An aromatic ring marks this site on the ribosome hibernation promoting factor of Piscirickettsia: a phenylalanine that sits on a helix among polar and positively charged neighbours. A 90-residue minibinder is modelled against this surface and mutated, and each candidate is compared with the best design so far. All structures and outcomes here are computed, and however reasonable they look, none has been measured.

Target sequence: MQVTVTGHHIPLSHSLRNFTKQKLGKLSQHSEEILHADVVLTHQSGRNKAEVKVAIPGHNLVSHANGRDMYHILSLAISKVTKQLVKVKEKRTTRRTQAHTITTEDSEQS

Starting binder sequence: SRRRRLRRFRRRFRRFLRRRLPGNPEAQDAAADILSMMSFADRANDDDFEDLLEALNGSLEEKRDFFREYVGDDAFDELLRRFRRILRSA

Predicted starting complex, target first:
Amino acid sequence: MQVTVTGHHIPLSHSLRNFTKQKLGKLSQHSEEILHADVVLTHQSGRNKAEVKVAIPGHNLVSHANGRDMYHILSLAISKVTKQLVKVKEKRTTRRTQAHTITTEDSEQS
Amino acid sequence: SRRRRLRRFRRRFRRFLRRRLPGNPEAQDAAADILSMMSFADRANDDDFEDLLEALNGSLEEKRDFFREYVGDDAFDELLRRFRRILRSA
């Protein structure tokens, strides 16, 4: 999985990059098919925006969040795209009826 | 609690570096960056707090040589040991 983190009108700090990579690393626990994840962090007029794009075969998932706390909105945007990723996986699993993926364990989202 | 210990570490880190931040923008930016990350700890949920601690460990390791240059090897290594005790406490 390739990861990029970009800052618009804000210097991309080492700590923001490290936190982002730490959070995105957990996404691979939900899917081994993630091709790349791209995060754009923007600051304008005292407001922050985080946009997260996750590419899997057949889908490009997008989320965003706005707010004053960059770490919070980053966590929120990643949580939103994680929910989308889970929904896509559930649709594929339902068609194939893979019991071990759907019915037995929801603890894989730690 | 680990959160209270991190807040105490943040105060110590800020005080420690205040005397030794010359007109070097890279060192000032590195210090401000790490302080900003620690300041979010008070607002983080438990999951984000754990991710924050792991990311802080990485940031401190990445900038170890920069901080040692400005504050001395022994002094910065003691700060790292104090942080590592927080990280290892569960």

On the target, Phe19 shares its helix with His14, Ser15, Asn18, Gln22, Lys23 and Lys26, while Tyr71, His72 and Ser75 lie on another helix. Ser13 and Asp69 are in loops. The binder faces this site with its second and third helices.

## Candidate 1: Phe40Leu

With Phe40Leu, the modelled interface deteriorates sharply. Phe40, on the binder's second helix, rests against the target's Asp69 and Tyr71, but the leucine variant cannot be placed on the target with confidence. Leucine is also hydrophobic, so the likely loss is the reach and flat face of the ring. Phe40 stays.

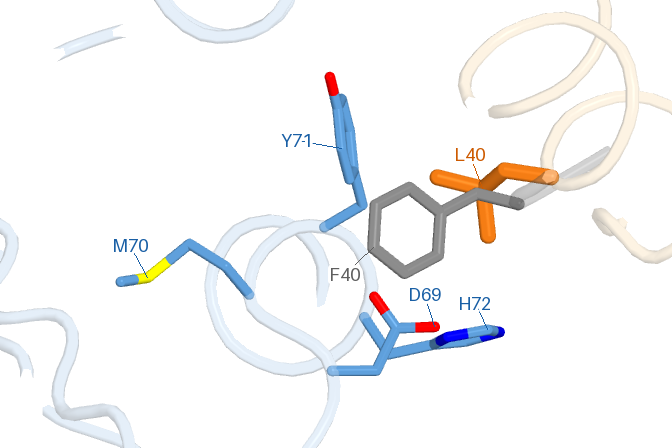
Phe40Leu near the target's Asp69, Met70, Tyr71 and His72, with the old side chain gray, the new one orange and target residues blue. Here and below, any dashes link polar atoms that lie close in one sampled model; the discussion ignores those that don't recur across predictions.

## Candidate 2: Asp47Asn

Asp47Asn leaves predicted affinity about where it was. The aspartate, on the third helix, only grazes the target's Lys23 and Lys26, and asparagine still brushes Lys23. A charge so loosely engaged apparently contributes little. The mutation is not kept.

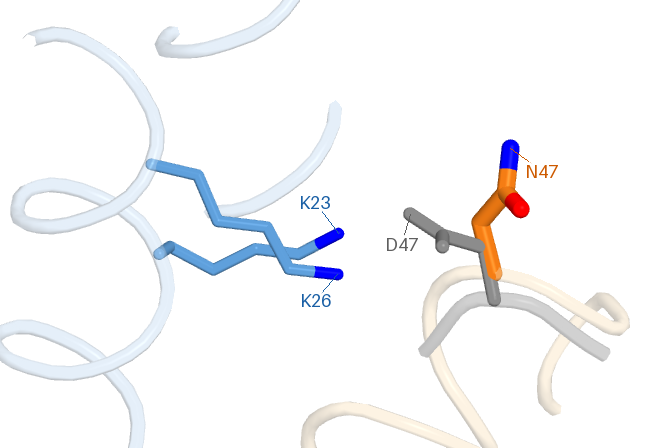
Asp47Asn beside the target's Lys23 and Lys26.

## Candidate 3: Asp33Thr

Asp33Thr is far inferior by the score. From the second helix, Asp33 hydrogen-bonds to the target's Ser13 and Ser15 and to the backbone of His14 and Ser15. Backbone NH groups at the start of a helix lack their usual partners, and a carboxylate caps them well. Threonine, neutral and branched, probably cannot reproduce this arrangement, and no reliable complex emerges. Asp33 is retained.

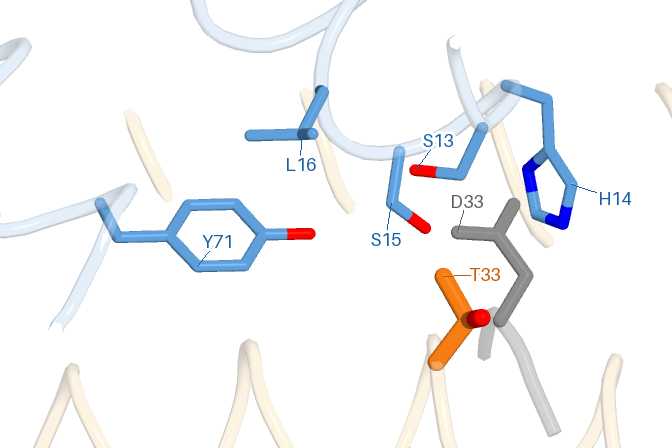
Asp33Thr with the target's Ser13, His14, Ser15, Leu16 and Tyr71.

## Candidate 4: Ser59Arg

Predicted affinity decreases steeply with Ser59Arg. The serine, on the third helix, hydrogen-bonds to the target's Ser15 and Asn18, whereas the arginine variant has no dependable binding position. Serine can bond only at short range, which suggests too little room here for a long, charged side chain. The serine stays.

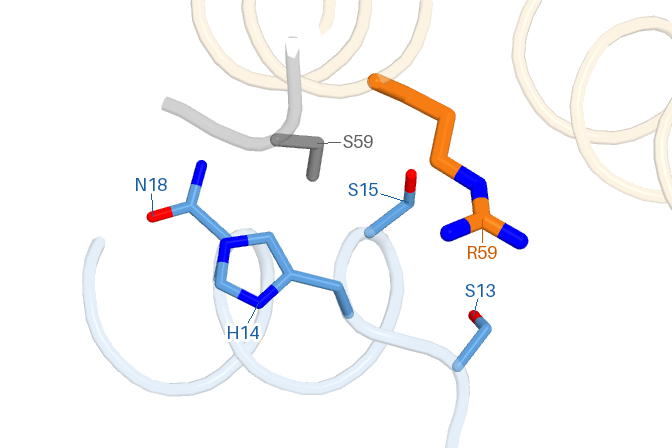
Ser59Arg among the target's Ser13, His14, Ser15 and Asn18.

## Candidate 5: Asp48Ile

For Asp48Ile, the modelled interface deteriorates badly. Asp48, on the third helix, forms a salt bridge with the target's Lys23 and a hydrogen bond with Ser75. Isoleucine can make neither and brings a hydrocarbon group to polar partners, which may be why the placement becomes uncertain. The mutation is dropped.

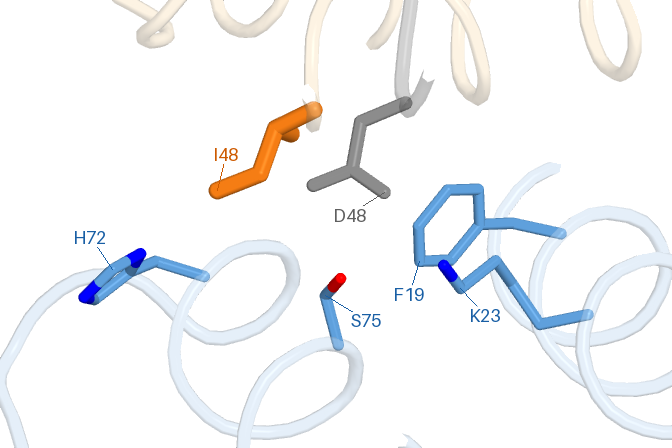
Asp48Ile near the target's Phe19, Lys23, His72 and Ser75.

## Candidate 6: Leu52Glu

Leu52Glu proves much inferior by the score, with no trustworthy model of the complex. Leu52, on the third helix, has only a glancing contact with the target's Phe19, so lost contact alone explains little. More plausibly, a carboxylate is costly to shield from water beside an aromatic ring, or it disturbs the binder's own packing. Leucine remains.

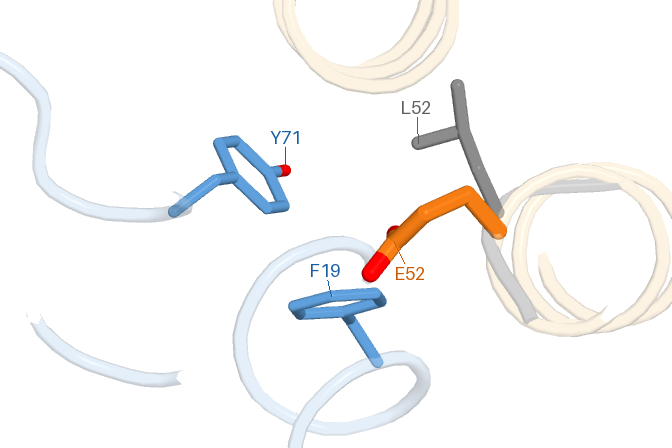
Leu52Glu, laid onto the earlier design's pose, with the target's Phe19 and Tyr71.

## Candidate 7: Val71Ala

Val71Ala is about level by the score. Neither valine nor alanine at this third-helix position of the binder keeps a steady contact with the target. Elsewhere, the binder's Lys63 loses its contact with the target's His14, at no evident cost. The starting sequence remains the best design so far.

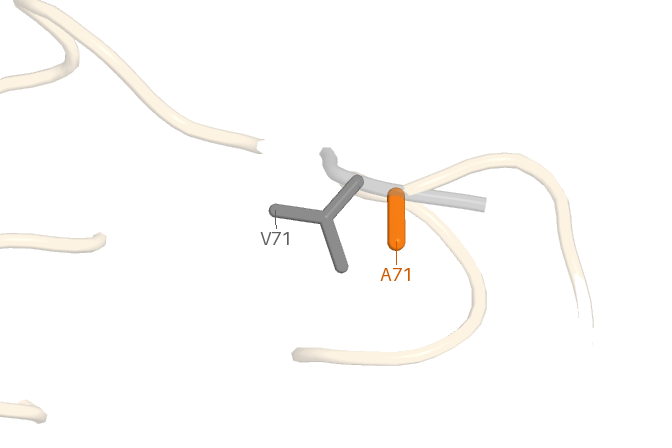
Val71Ala in the binder, with no target residue close enough to be drawn.

## Candidate 8: Asp51His

Asp51His brings a large decrease in predicted affinity. Asp51, on the third helix, lies against the target's Phe19, Gln22, Lys23 and Lys26, hydrogen-bonding to the glutamine and forming salt bridges with the lysines. With histidine, the binder has no convincing placement. The charge is gone, but in such crowded surroundings the bulk of the ring may be the greater problem. Asp51 is kept.

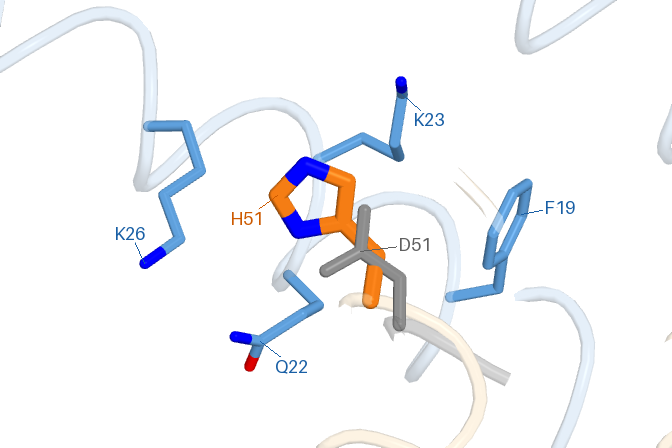
Asp51His among the target's Phe19, Gln22, Lys23 and Lys26.

## Candidate 9: Glu62Tyr

Under Glu62Tyr, the modelled interface deteriorates severely. Glu62, on the third helix, hydrogen-bonds to the target's Asn18, and the tyrosine variant yields no reliable complex. A large, rigid ring presumably cannot settle where the flexible glutamate meets the amide. The mutation is discarded.

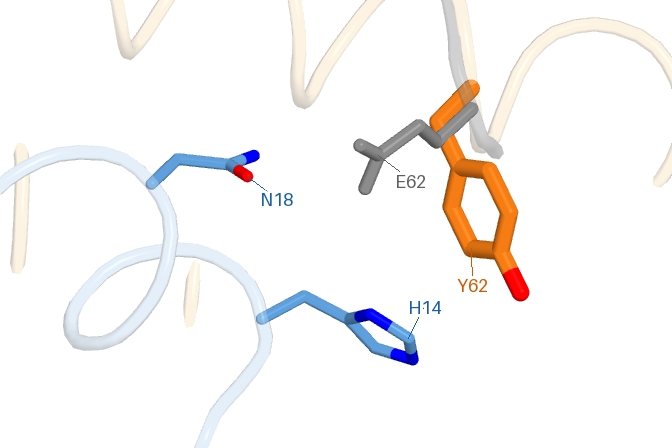
Glu62Tyr, laid onto the earlier design's pose, near the target's His14 and Asn18.

## Candidate 10: Lys63Tyr

Under Lys63Tyr, the modelled interface improves. Like the lysine before it, this third-helix tyrosine leans on the target's His14, and the binder's Glu62 now packs against that histidine too. An aromatic ring probably offers the imidazole a broader, firmer surface than a mobile lysine does. This candidate becomes the best design so far.

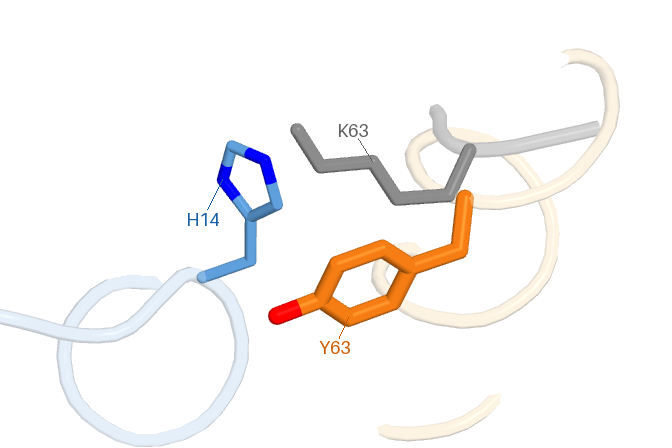
Lys63Tyr beside the target's His14.

## Candidate 11: Met37Gly

Predicted affinity increases with Met37Gly. In the best design so far, Met37 reaches from the second helix to the target's Ser15 and Tyr71, whereas glycine hardly meets Tyr71. Meanwhile, the binder's Asp48 gains contact with Phe19, and its Ser59 gains a hydrogen bond to the backbone of Ser15.

Glycine usually destabilizes a helix, but removing the methionine may let the binder seat more closely, so that other residues make up for the lost packing. Gly37 is carried forward with Tyr63.

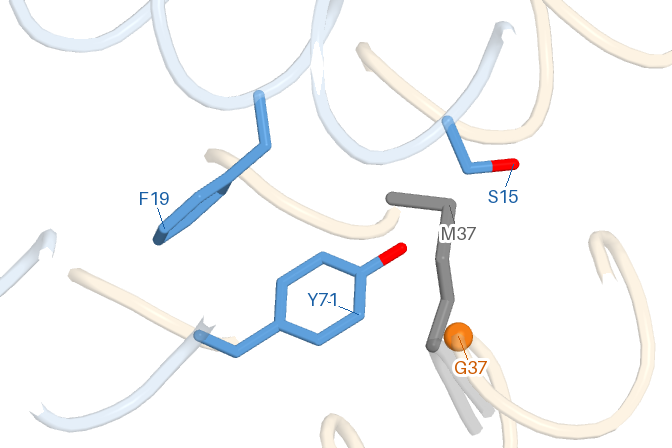
Met37Gly near the target's Ser15, Phe19 and Tyr71.

## Candidate 12: Ala55Asn

Ala55Asn ranks as greatly inferior by the score. Ala55, on the third helix, nestles against the target's Asn18 and Phe19, and its backbone hydrogen-bonds to Asn18. The asparagine variant cannot be positioned with any certainty, probably because the space fits a methyl group and little more. Alanine stays.

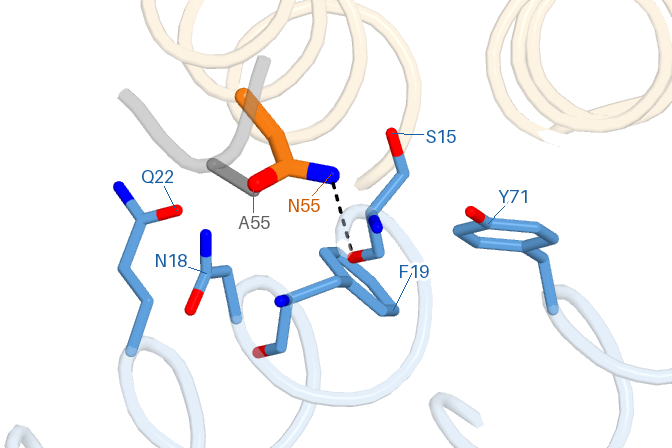
Ala55Asn with the target's Ser15, Asn18, Phe19, Gln22 and Tyr71.

## Candidate 13: Ala55Tyr

With Ala55Tyr, predicted affinity decreases drastically. A ring might seem a natural partner for the target's Phe19, yet alanine's close fit against Asn18 and Phe19 gives way to an unreliable model. Since a modest amide and a large aromatic both fare badly, size is the simplest explanation. Ala55 is again retained.

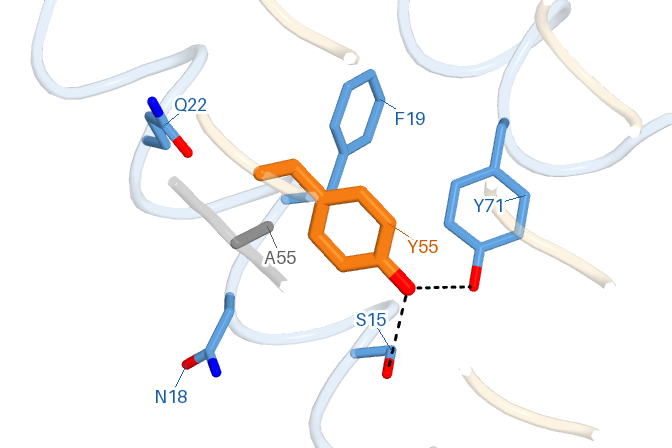
Ala55Tyr with the target's Ser15, Asn18, Phe19, Gln22 and Tyr71.

## Candidate 14: Leu52Met/Glu54Gln

The pair Leu52Met/Glu54Gln, both on the third helix, is superior by the score. Leu52 by now packs against the target's Phe19 and Tyr71, and methionine does the same, while glutamine keeps glutamate's contact with Gln22. Elsewhere, the binder's Phe40 gains contact with Phe19 as Asp48 loses it.

Flexible methionine may adapt better to the aromatic rings, or a neutral amide may suit Gln22. Neither mutation is tested alone, so the credit cannot be assigned. Both enter the best design so far.

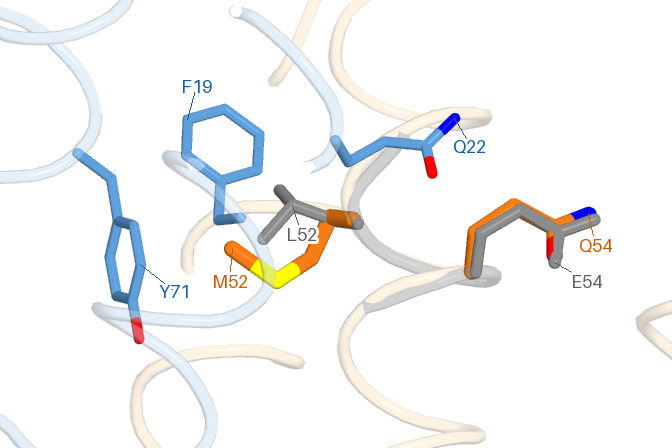
Leu52Met/Glu54Gln with the target's Phe19, Gln22 and Tyr71.

## Candidate 15: Phe40Leu

When Phe40Leu is tried on the updated binder, the modelled interface deteriorates heavily. Phe40 now sits against the target's Phe19, Tyr71 and His72, and leucine once more leaves the binding position in doubt. The same result in two backgrounds strengthens the inference that this spot calls for a ring. Phenylalanine is kept.

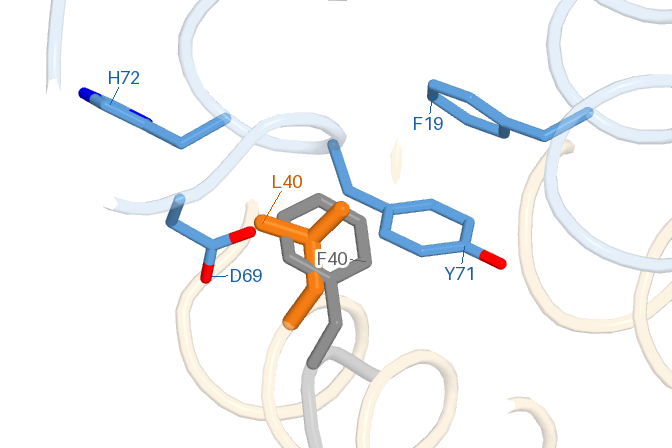
Phe40Leu near the target's Phe19, Asp69, Tyr71 and His72.

## Candidate 16: Arg43Asn

Predicted affinity is essentially unchanged by Arg43Asn. Arg43, on the second helix, forms a salt bridge with Asp69 in a target loop, while the shorter asparagine makes no lasting contact. Ion pairs at the edge of an interface compete with water and often add little, which may be the case here. The mutation is not adopted.

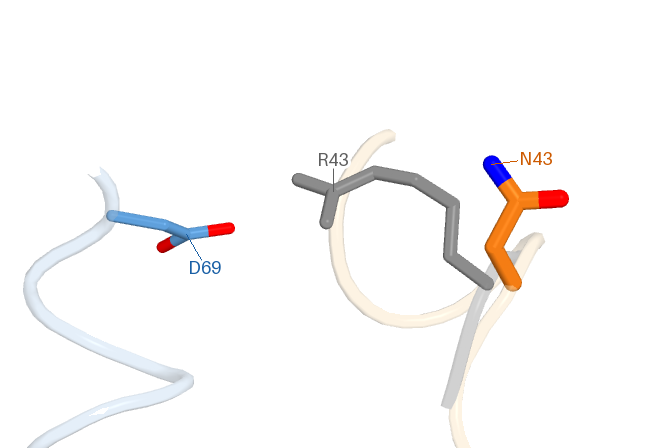
Arg43Asn beside the target's Asp69.

## Candidate 17: Asp51Ser

With Asp51Ser, the modelled interface holds roughly steady. Serine gives up the salt bridges to the target's Lys23 and Lys26 and the contact with Gln22, but it still touches Phe19 and Lys23 and hydrogen-bonds to Lys26. The binder's Asp48 also regains contact with Phe19.

Negative charge thus looks dispensable here, which points to bulk as histidine's problem, although that was tested in an earlier background. With no gain from serine, Asp51 stays.

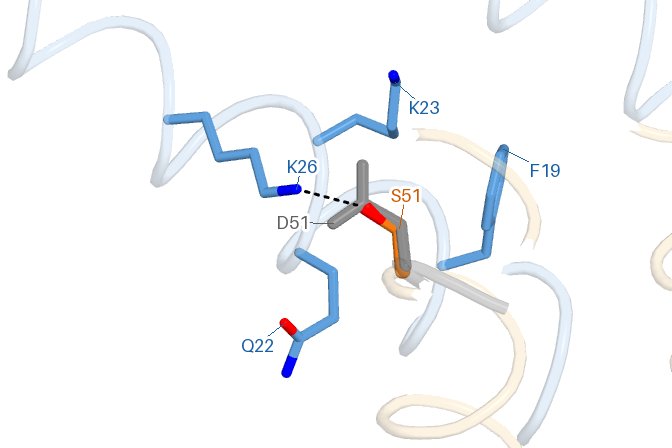
Asp51Ser among the target's Phe19, Gln22, Lys23 and Lys26.

## Candidate 18: Asp48Asn/Ser59Lys

Asp48Asn/Ser59Lys causes a major decrease in predicted affinity, and no credible complex is found. Asparagine removes the charge that pairs Asp48 with the target's Lys23, though it could in principle still bond to Ser75. Lysine replaces a serine that fits against His14 and Ser15 and hydrogen-bonds to Ser15 and Asn18. The earlier arginine result makes lysine a suspect, but either mutation could be responsible. Neither is kept.

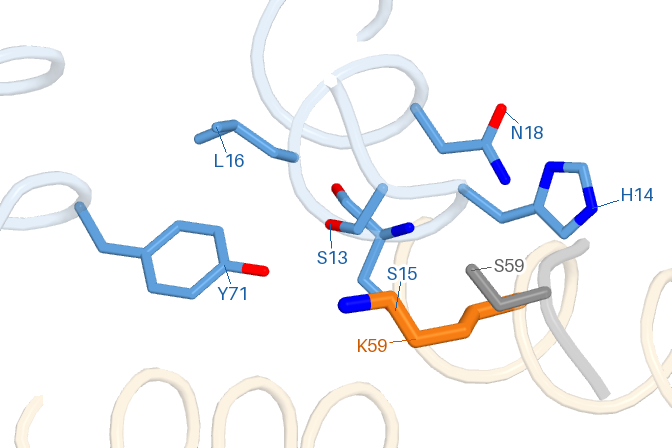
Ser59Lys, laid onto the earlier design's pose, with the target's Ser13, His14, Ser15, Leu16, Asn18 and Tyr71.

## What the target asks of a binder

The overall best design is candidate 14, which carries Met37Gly/Leu52Met/Glu54Gln/Lys63Tyr. It is far superior to the start by the score, and its interface is predicted with confidence.

Final binder sequence: SRRRRLRRFRRRFRRFLRRRLPGNPEAQDAAADILSGMSFADRANDDDFEDMLQALNGSLEEYRDFFREYVGDDAFDELLRRFRRILRSA

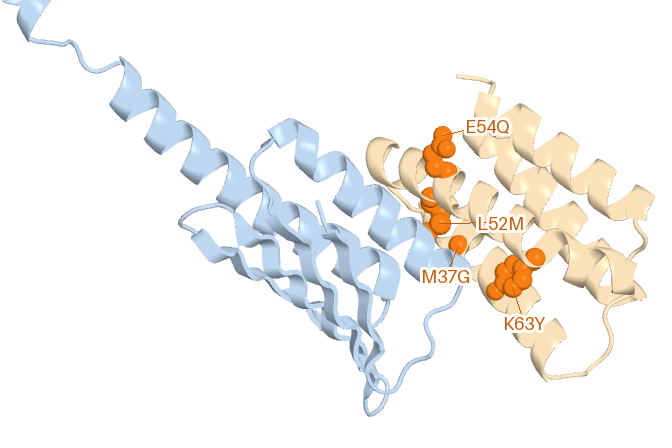
The whole final complex, with the target pale blue, the binder pale orange and the side chains that differ from the start as orange spheres.

The predictions favor a hydrophobic centre around the target's Phe19 and Tyr71, supplied by an aromatic ring at binder position 40 and a nonpolar side chain at 52. Methionine there, together with glutamine at 54, does best among those tried. At the end of the site, the target's His14 is well served by tyrosine at 63.

Around this centre, the models favor particular polar partners: Asp33 capping the helix at the target's Ser13 to Ser15, Asp48 facing Lys23 and Ser75, and Glu62 meeting His14 and Asn18. The charges at binder positions 43, 47 and 51 appear individually less important.

Where the helices come close, the predictions favor small residues: glycine at 37, alanine at 55, serine at 59, and aspartate or serine at 51. They argue against leucine at 40, a carboxylate at 52, threonine at 33, isoleucine at 48 and tyrosine at 62, and against added bulk at 51, 55 or 59.